# Interface replacements in an antibody Fv against calpastatin

The target is calpastatin, of which the sequence studied here may be a single domain.

Target sequence: MKSHNLERYISAQKSVYQTALGELKSGKKQSHWMWYIFPQIQGLGYTEISKRYAIEDLEEAAEYLQHRMLGPRLILLSHVLLSLETNDAHKIFGSPDDLKLKSCMTLFSHVPGADPVFELVLKKFFNGLKDHITLKILNLQNQN

The binding site spans helices and neighbouring loops, and the binder is an antibody Fv.

Starting design: VH: QITLKESGPTLVKPTQTLTLTCTVSGFNSISILVHWIRQPPGKALEWLGVIGYVPFTAYNAAFMSRLTITKDNSKNQVVLTMNNMDPVDTATYYCARSDINNPDELYWGQGTLVTVSS VL: DIQMTQSPSSLSASVGDRVTITCKASQDIYDDFAWYQQKPGKAPKLLIYDATTRKTGVPDRFSGSGYGTDFTFTISSLQPEDIATYFCQQDYRMQWTFGQGTKLEIK

Co-folded model of the target and the binder:
């Protein structure tokens, strides 16, 4: 079994979670928290921070959702997005963070037994389309 | 003052469905979770499942096939439904209220003993 | 599932004694760990969360230590009202698991 270090997310979210929640409730991301709050699969980013806060595989994504704090927070923030009147992710997040949302929702929607909220976000903001690069990475990992 | 109270039958026959209600003050914030936990006489506590103020649930895999947790936010009620009861399910059933962001904010109900016998 | 193995299963001590109870997790749970007190016929009462933090209102004689897999609970000077069963819990995952408990008695 791989050992995953979810503590990196818990530590990072201590200072940013309430800010992220408030900004999303207002409909506009205004500060830098995307990597910590809506994490994406490893292999998409090239910076040191994007690599540190990338989810390694579906096993870590499942552990993230099972975690007592991280799972409920991601589900809660996804419901906040569904409650907004706009269906334009670019209006909320700007570029490229709108596409990071798509990648995050694609990843977590593929965890077996995942909450349906992640697909509902994809439907609302991305016409139900998934991030094909995320799917390709997950498919290659599954072949090993 | 945060209070929780479990209510429902204290005696259930084998194969019947158990329905317990937890009346919970302060189930009014998106960070609040309500758990069901049971304790068979003289044994360890067993977590059964959880429901959030936002619509999600999670269940212990061992009970998942016969367990449903629902809520009515307008009545501050969380309901446990457990099908096909067996004498081994005899236990004290508790509800508990936690806050995702504040571990100090944890409150348990008084518990209700449910006996499963013919 | 994360298993919690608690030791000892029972303990007898005199008023004023220092009492120590241990708990081991089957995997690294960092400090996502709690200690509870349960008196007969009563609901569990949270004493320590995040391995070392006393819940508001819990007396100073109760303390916890540990990180990772090995955790220790201490009562520095046992009082008559401390007769209870004490048990550990992981809350690293949303699905809680509990130790089997330590029954504490006064000699």
């Amino acid at each position: 079994m791989k050992s995953h270090n979810l503590e990196r997310y818990i530590s990072a979210q201590k200072s940013v979670y309430q800010t992220a929640l408030g900004e999303l409730k207002s409909g506009k991301k205004q500060s830098h928290w995307m990597w910590y709050i809506f994490p994406q699969i490893q292999g998409l980013g090239y910076t040191e921070i994007s690599k540190r806060y990338a989810i390694e595989d579906l096993e870590e994504a499942a552990e993230y959702l099972q975690h007592r704090m991280l799972g409920p927070r991601l589900i809660l923030l996804s419901h906040v997005l569904l409650s907004l009147e706009t269906n334009d992710a670019h209006k909320i997040f700007g570029s490229p963070d709108d596409l990071k949302l798509k990648s995050c929702m694609t990843l977590f929607s593929h965890v077996p037994g995942a909450d349906p909220v992640f697909e509902l976000v994809l439907k609302k903001f991305f016409n139900g389309l998934k991030d094909h690069i995320t799917l390709k990475i997950l498919n290659l990992q599954n072949q090993n | 003052q945060i209070t929780l109270k479990e209510s429902g039958p204290t005696l259930v026959k084998p194969t019947q469905t158990l329905t317990l209600t937890c009346t919970v003050s302060g189930f009014n914030s998106i960070s609040i979770l309500v758990h069901w936990i049971r304790q068979p006489p003289g044994k360890a506590l067993e977590w059964l499942g959880v429901i959030g103020y936002v619509p999600f649930t999670a269940y212990n895999a061992a009970f998942m096939s016969r367990l449903t947790i629902t809520k009515d936010n307008s009545k501050n009620q969380v309901v446990l439904t457990m099908n096909n009861m067996d004498p081994v399910d005899t236990a004290t059933y508790y509800c508990a209220r936690s806050d995702i962001n504040n571990p100090d904010e944890l409150y348990w109900g008084q518990g209700t003993l449910v006996t499963v016998s013919s | 599932d994360i298993q919690m193995t608690q030791s000892p299963s029972s303990l007898s001590a005199s008023v004023g004694d220092r009492v120590t109870i241990t708990c081991k997790a089957s995997q690294d749970i960092y400090d996502d760990f709690a200690w509870y007190q349960q008196k007969p016929g009563k609901a569990p009462k949270l004493l320590i969360y995040d391995a070392t933090t006393r819940k508001t209102g819990v007396p100073d004689r109760f303390s916890g230590s540990g990180y990772g897999t090995d955790f220790t609970f201490t009562i520095s000077s046992l009082q008559p009202e401390d007769i209870a069963t004490y048990f550990c819990q992981q809350d690293y995952r949303m699905q809680w698991t509990f130790g089997q408990g330590t029954k504490l008695e006064i000699k």

Numbering is sequential along each chain; binder residues are marked VH or VL, and unmarked residues belong to the target. At the start, VH covers a largely nonpolar helical surface including L21, M69, P72, I75 and L76, while VL meets Q66, H67 and R68 and reaches toward H4 and E7. All structures and binding effects here are model predictions, not experimental findings.

## Round 1: VH P103W and VL M94P

The variant with VH P103W (CDR-H3) and VL M94P (CDR-L3) shows a large predicted loss in affinity against the starting design, which remains the current lead. VH P103 only grazes R68, whereas VL M94 rests against R68 and P72 and shares a backbone hydrogen bond with Q66. The variant cannot be placed reliably. Proline lacks a backbone NH and tryptophan adds bulk, so either replacement could be responsible.

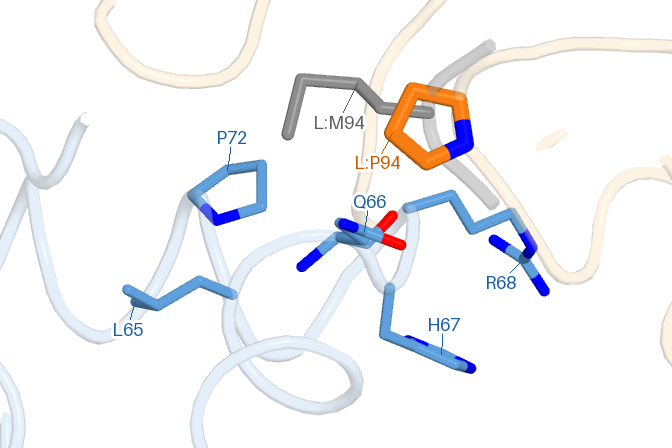
VL M94P near target Q66, R68 and P72, with the old side chain gray, the new one orange and target residues blue. In every panel, a dashed line is a polar contact in that particular model; some don't hold up in repeat predictions, and the text doesn't count them.

## Round 2: VL M94E

VL M94E, compared with the current lead, produces much looser predicted binding and is dropped. No dependable binding geometry emerges. Glutamate puts a charge where methionine lies against P72 and R68, and the cost of stripping water from it probably outweighs any attraction to the arginine.

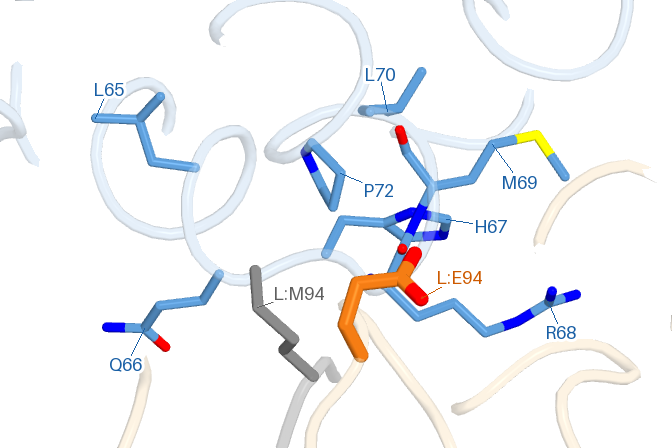
VL M94E overlaid on the earlier pose, near target Q66, R68 and P72.

## Round 3: VL Y92I

The VL Y92I variant, in CDR-L3, is expected to bind less tightly than the current lead and is set aside. The tyrosine lies against H67 while its backbone hydrogen-bonds to that of R68. The variant's placement is uncertain, but a branched aliphatic side chain may be a poor substitute for a flat ring beside histidine.

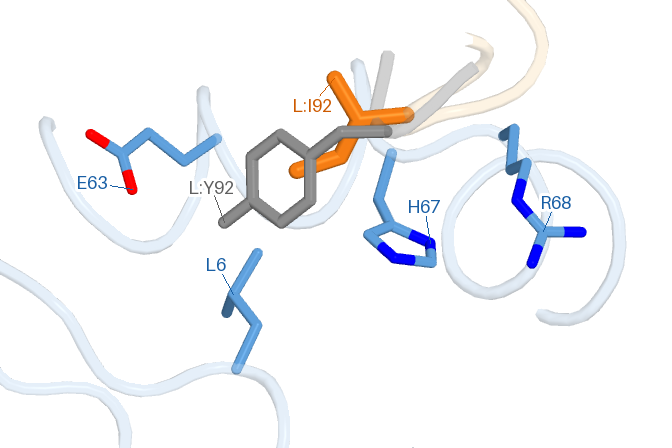
VL Y92I overlaid on the earlier pose, near target H67 and R68.

## Round 4: VL Y30H and VL Y92W

Combining VL Y30H (CDR-L1) with VL Y92W gives a large computed loss in affinity, and neither is kept. In the current lead, VL Y30 hydrogen-bonds to the H4 backbone and VL Y92 meets H67. Both replacements are aromatic, yet no trustworthy complex results, and their effects cannot be separated.

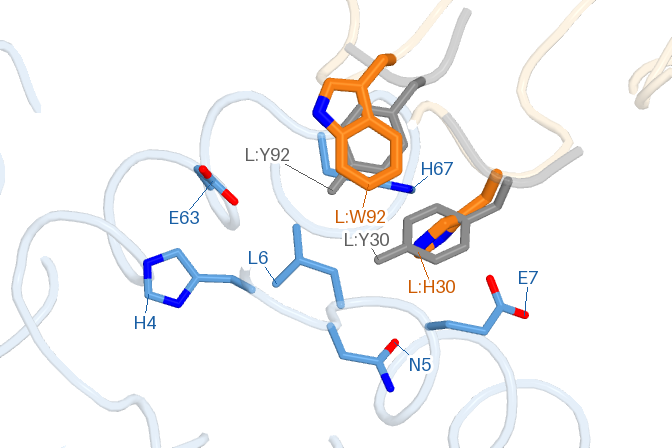
VL Y30H and VL Y92W overlaid on the earlier pose, near target H4, E7 and H67.

## Round 5: VH F56W and VL M94I

VH F56W (CDR-H2) with VL M94I produces much tighter predicted binding, and this variant becomes the current lead. The tryptophan keeps phenylalanine's contacts with P72 and I75. The isoleucine retains the Q66 backbone bond and the P72 contact but leans on Q66 instead of R68. Elsewhere, VH P55 loses contact with H79.

A broader ring may cover the nonpolar helix face more fully, and a less flexible hydrophobic side chain may fit better beside P72. Neither replacement is tested alone, so the gain belongs to the pair.

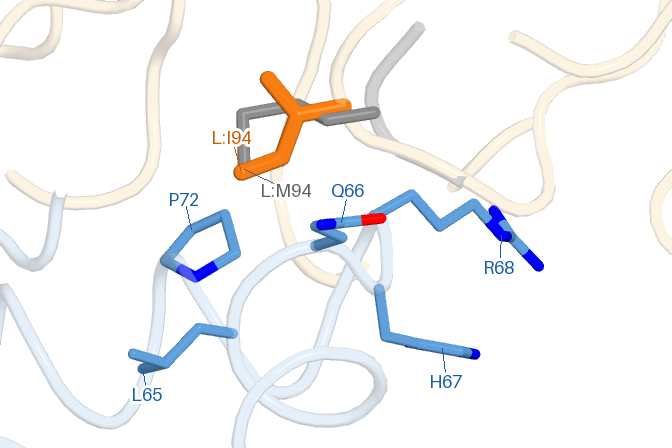
VL M94I near target Q66, R68 and P72.

## Round 6: VH I30Y and VH N101S

The variant carrying VH I30Y (CDR-H1) and VH N101S (CDR-H3) is predicted to bind far less tightly than the current lead and is discarded. VH I30 sits against L21 and L76, and VH N101 hydrogen-bonds to R73. The new contacts cannot be assigned reliably; tyrosine may crowd the leucines, or serine may fall short of the arginine.

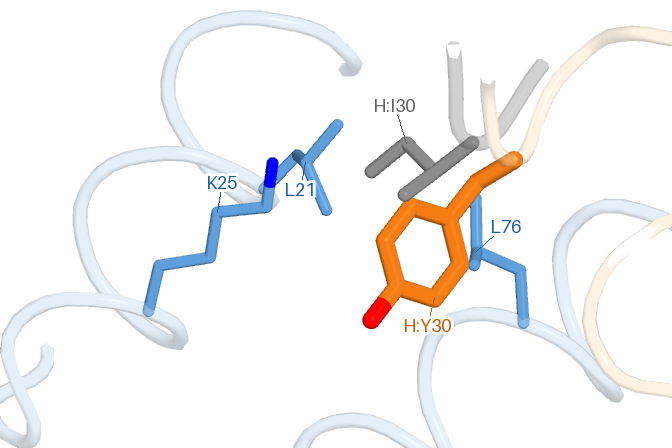
VH I30Y near target L21, K25 and L76.

## Round 7: VL D32P

Variant VL D32P, in CDR-L1, shows essentially no change in modelled affinity, so the current lead stands. The aspartate forms a salt bridge with R68 but also lies near the negatively charged E7. Proline simply rests against R68. The lost attraction may be offset by this packing and by relief of the repulsion.

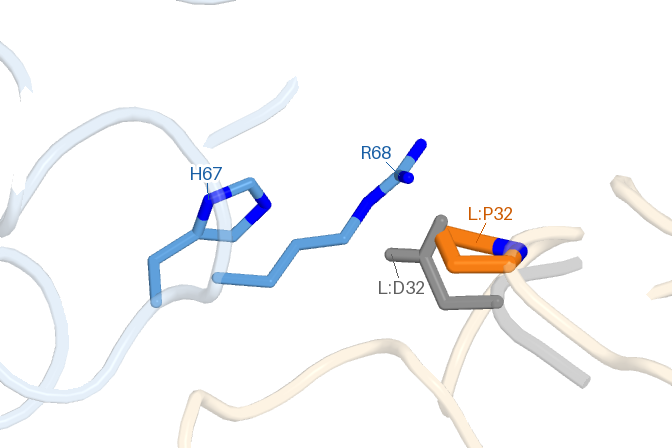
VL D32P near target H67 and R68.

## Round 8: VH D104G

VH D104G, in CDR-H3, produces tighter predicted binding than the current lead and is carried forward. Neither aspartate nor glycine touches the target consistently, but the adjacent VH P103 now settles against R68. The effect therefore seems indirect: glycine may let the loop adjust, and removal of the charge may also matter.

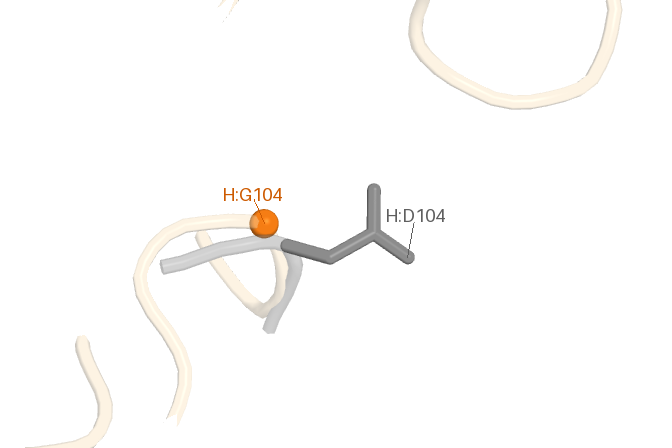
VH D104G, with no target residue close enough to be drawn.

## Round 9: VH I100W and VL Y92S

The variant with VH I100W (CDR-H3) and VL Y92S is expected to bind much less tightly than the current lead and is rejected. Tryptophan keeps isoleucine's contacts with M69 and P72 and also reaches Y17 and R73. Serine preserves the R68 backbone bond but gives up H67, and VL R93 loses its hydrogen bond to Q66. The tryptophan's wider reach may be outweighed by these losses, or may itself reflect crowding.

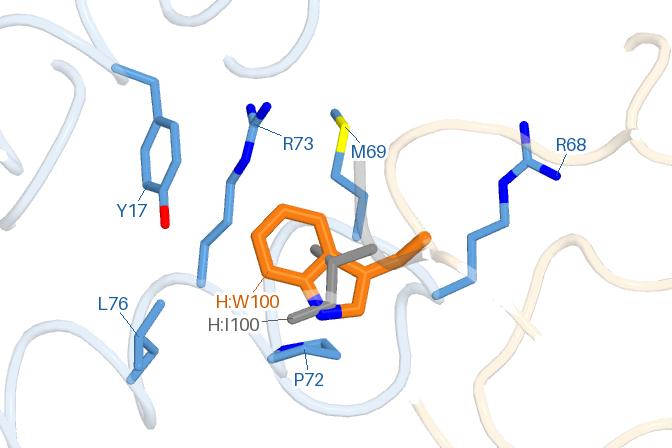
VH I100W near target Y17, M69, P72 and R73.

## Round 10: VL Y30S

Variant VL Y30S has about the same computed affinity as the current lead and is not adopted. The tyrosine hydrogen-bonds to the H4 backbone and lies against E7, whereas serine makes no lasting contact. These interactions apparently contribute little on balance.

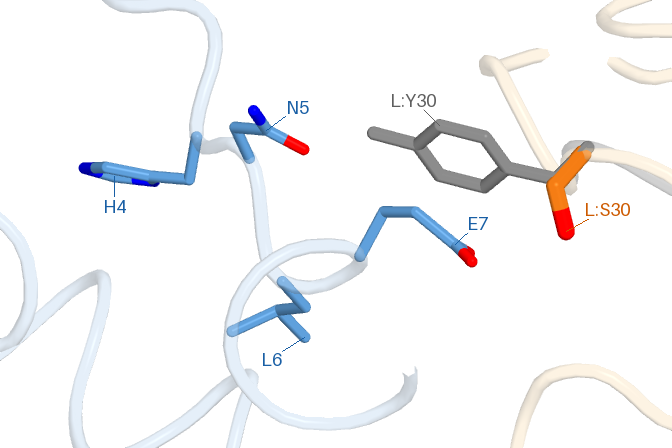
VL Y30S near target H4 and E7.

## Round 11: VH V54I and VH I100R

VH V54I (CDR-H2) with VH I100R produces much looser predicted binding than the current lead, and both are dropped. VH V54 contacts H79, and VH I100 covers M69 and P72. The variant has no well-defined placement. Arginine's charge is plausibly ill suited to that nonpolar patch, although the added bulk beside H79 could contribute.

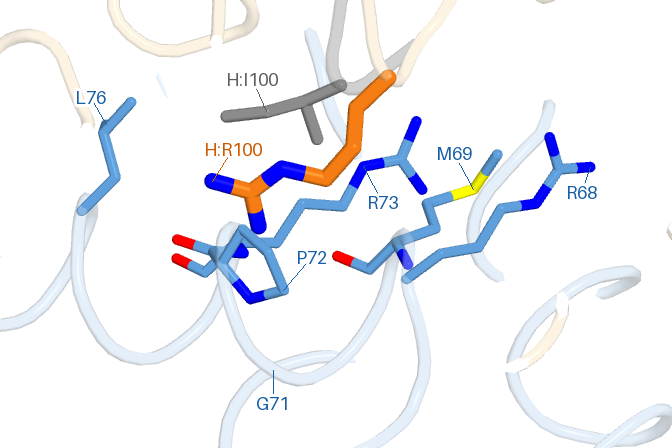
VH I100R overlaid on the earlier pose, near target M69, P72 and R73.

## Round 12: VL Y92P

The VL Y92P variant is predicted to bind far less tightly than the current lead and is not kept. Its bound geometry is unresolved. Proline removes the aromatic ring that meets H67 and constrains the backbone that pairs with R68, which may explain why it is so poorly tolerated.

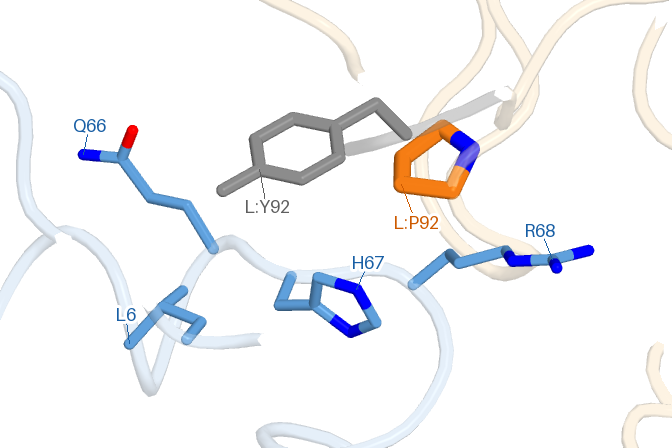
VL Y92P overlaid on the earlier pose, near target Q66, H67 and R68.

## Round 13: VL R93S

Variant VL R93S, in CDR-L3, shows a loss in modelled affinity, leaving the current lead in place. Arginine both hydrogen-bonds to Q66 and lies along it, while serine only brushes Q66 and R68. Although polar, serine is probably too short to engage the glutamine.

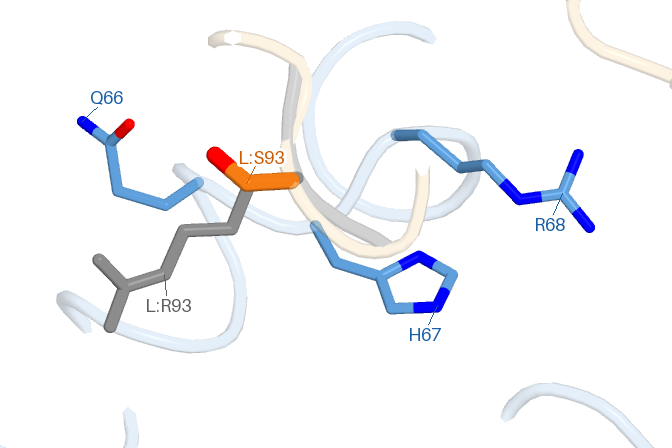
VL R93S near target Q66, H67 and R68.

## Round 14: VH I100E and VL Y92G

VH I100E with VL Y92G produces much looser computed binding than the current lead and is discarded. Glutamate keeps the P72 contact but loses M69; glycine keeps the R68 backbone bond but loses H67. VH L33 gains contact with P72, while VL D91 stops packing against R68. A charge on the nonpolar patch and the missing ring are both plausible causes.

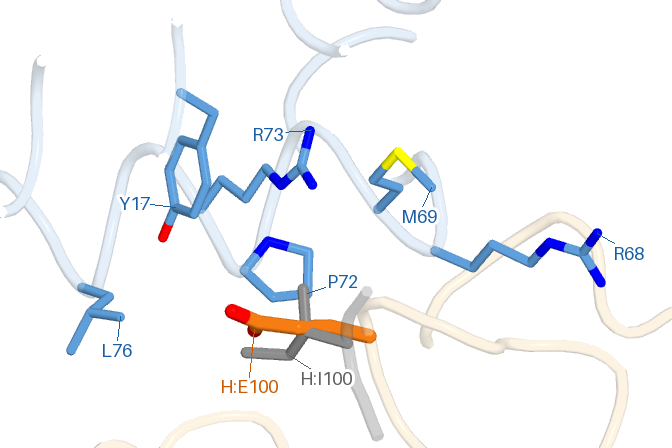
VH I100E near target M69, P72 and R73.

## Round 15: VL Y30L

The VL Y30L variant is expected to bind about as well as the current lead, which is retained. Leucine stays against E7 without the hydrogen bond to H4, and VL Y67 gains a hydrogen bond to E7. As with serine at this position, the H4 bond appears dispensable.

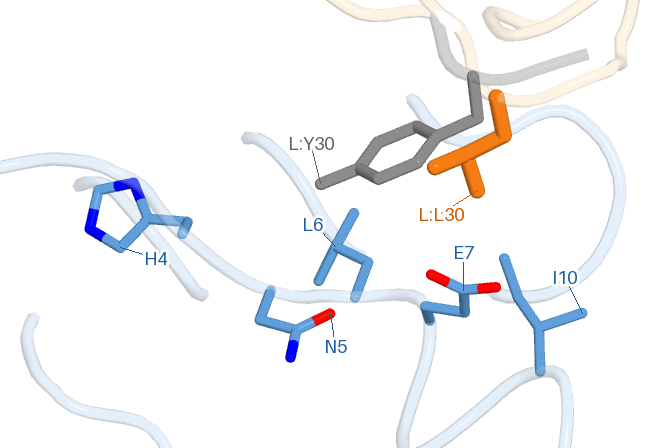
VL Y30L near target H4, E7 and I10.

## Round 16: VL Y30K and VL D32G

The variant with VL Y30K and VL D32G shows a predicted gain in affinity and becomes the current lead. Lysine loses the H4 bond but remains against E7. Glycine gives up the R68 salt bridge, making only glancing contact there, and removes a negative charge near E7. VH P55 also regains contact with H79.

Both replacements make CDR-L1 less negative, which may suit E7, although no salt bridge to the lysine is seen. Their individual contributions remain unknown.

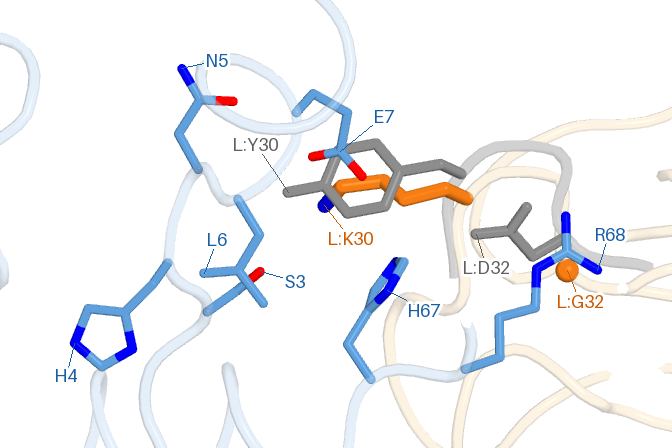
VL Y30K and VL D32G near target H4, E7 and R68.

## Round 17: VH I30V

VH I30V, compared with the current lead, produces roughly equivalent predicted binding and is not carried forward. The shorter valine still meets L76 but no longer reaches L21, and VH P55 again parts from H79. Neither lost contact seems critical.

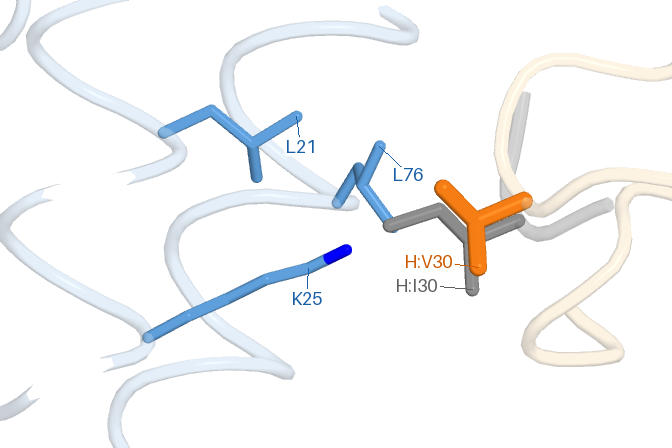
VH I30V near target L21, K25 and L76.

## Final design and interface preferences

The best design overall comes from round 16 and carries VH F56W, VH D104G, VL Y30K, VL D32G and VL M94I. It is predicted to bind far more tightly than the starting design, with a confidently modelled interface.

Final design: VH: QITLKESGPTLVKPTQTLTLTCTVSGFNSISILVHWIRQPPGKALEWLGVIGYVPWTAYNAAFMSRLTITKDNSKNQVVLTMNNMDPVDTATYYCARSDINNPGELYWGQGTLVTVSS VL: DIQMTQSPSSLSASVGDRVTITCKASQDIKDGFAWYQQKPGKAPKLLIYDATTRKTGVPDRFSGSGYGTDFTFTISSLQPEDIATYFCQQDYRIQWTFGQGTKLEIK

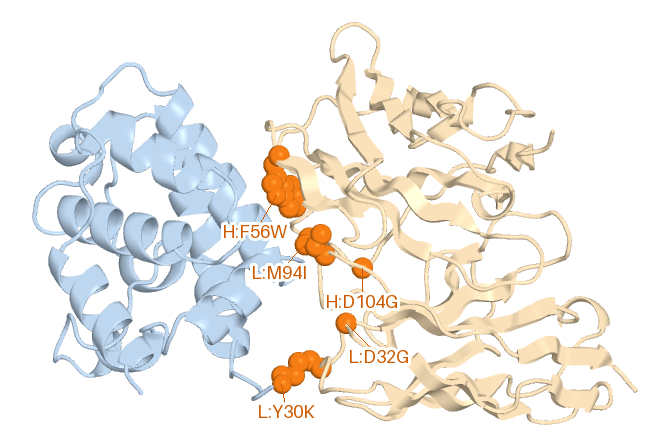
The whole final complex, with the target pale blue, the binder pale orange and side chains that differ from the start as orange spheres.

On the helical surface, the predictions favor nonpolar side chains: tryptophan at VH 56 over P72 and I75, together with isoleucine at VL 94, and isoleucine or valine at VH 30 against L76. They also favor keeping VH V54 at H79, VH I100 at P72 and VH N101 at R73, although these positions are changed only in paired replacements.

Along Q66 to R68, they favor CDR-L3 backbone hydrogen bonds supported by a tyrosine at VL 92 and a long hydrogen-bond donor, arginine, at VL 93. VL D50 and VL D91, never varied, supply salt bridges to R68. The predictions also prefer glycine at VH 104 and the combination of VL K30 and VL G32 near E7, while VL 30 tolerates serine or leucine.

The changes to avoid, on these predictions, are isoleucine or proline at VL 92, serine at VL 93 and glutamate at VL 94. Paired replacements argue less firmly against proline at VL 94, charge or bulk at VH 100, and large rings at VH 30 or VH 103.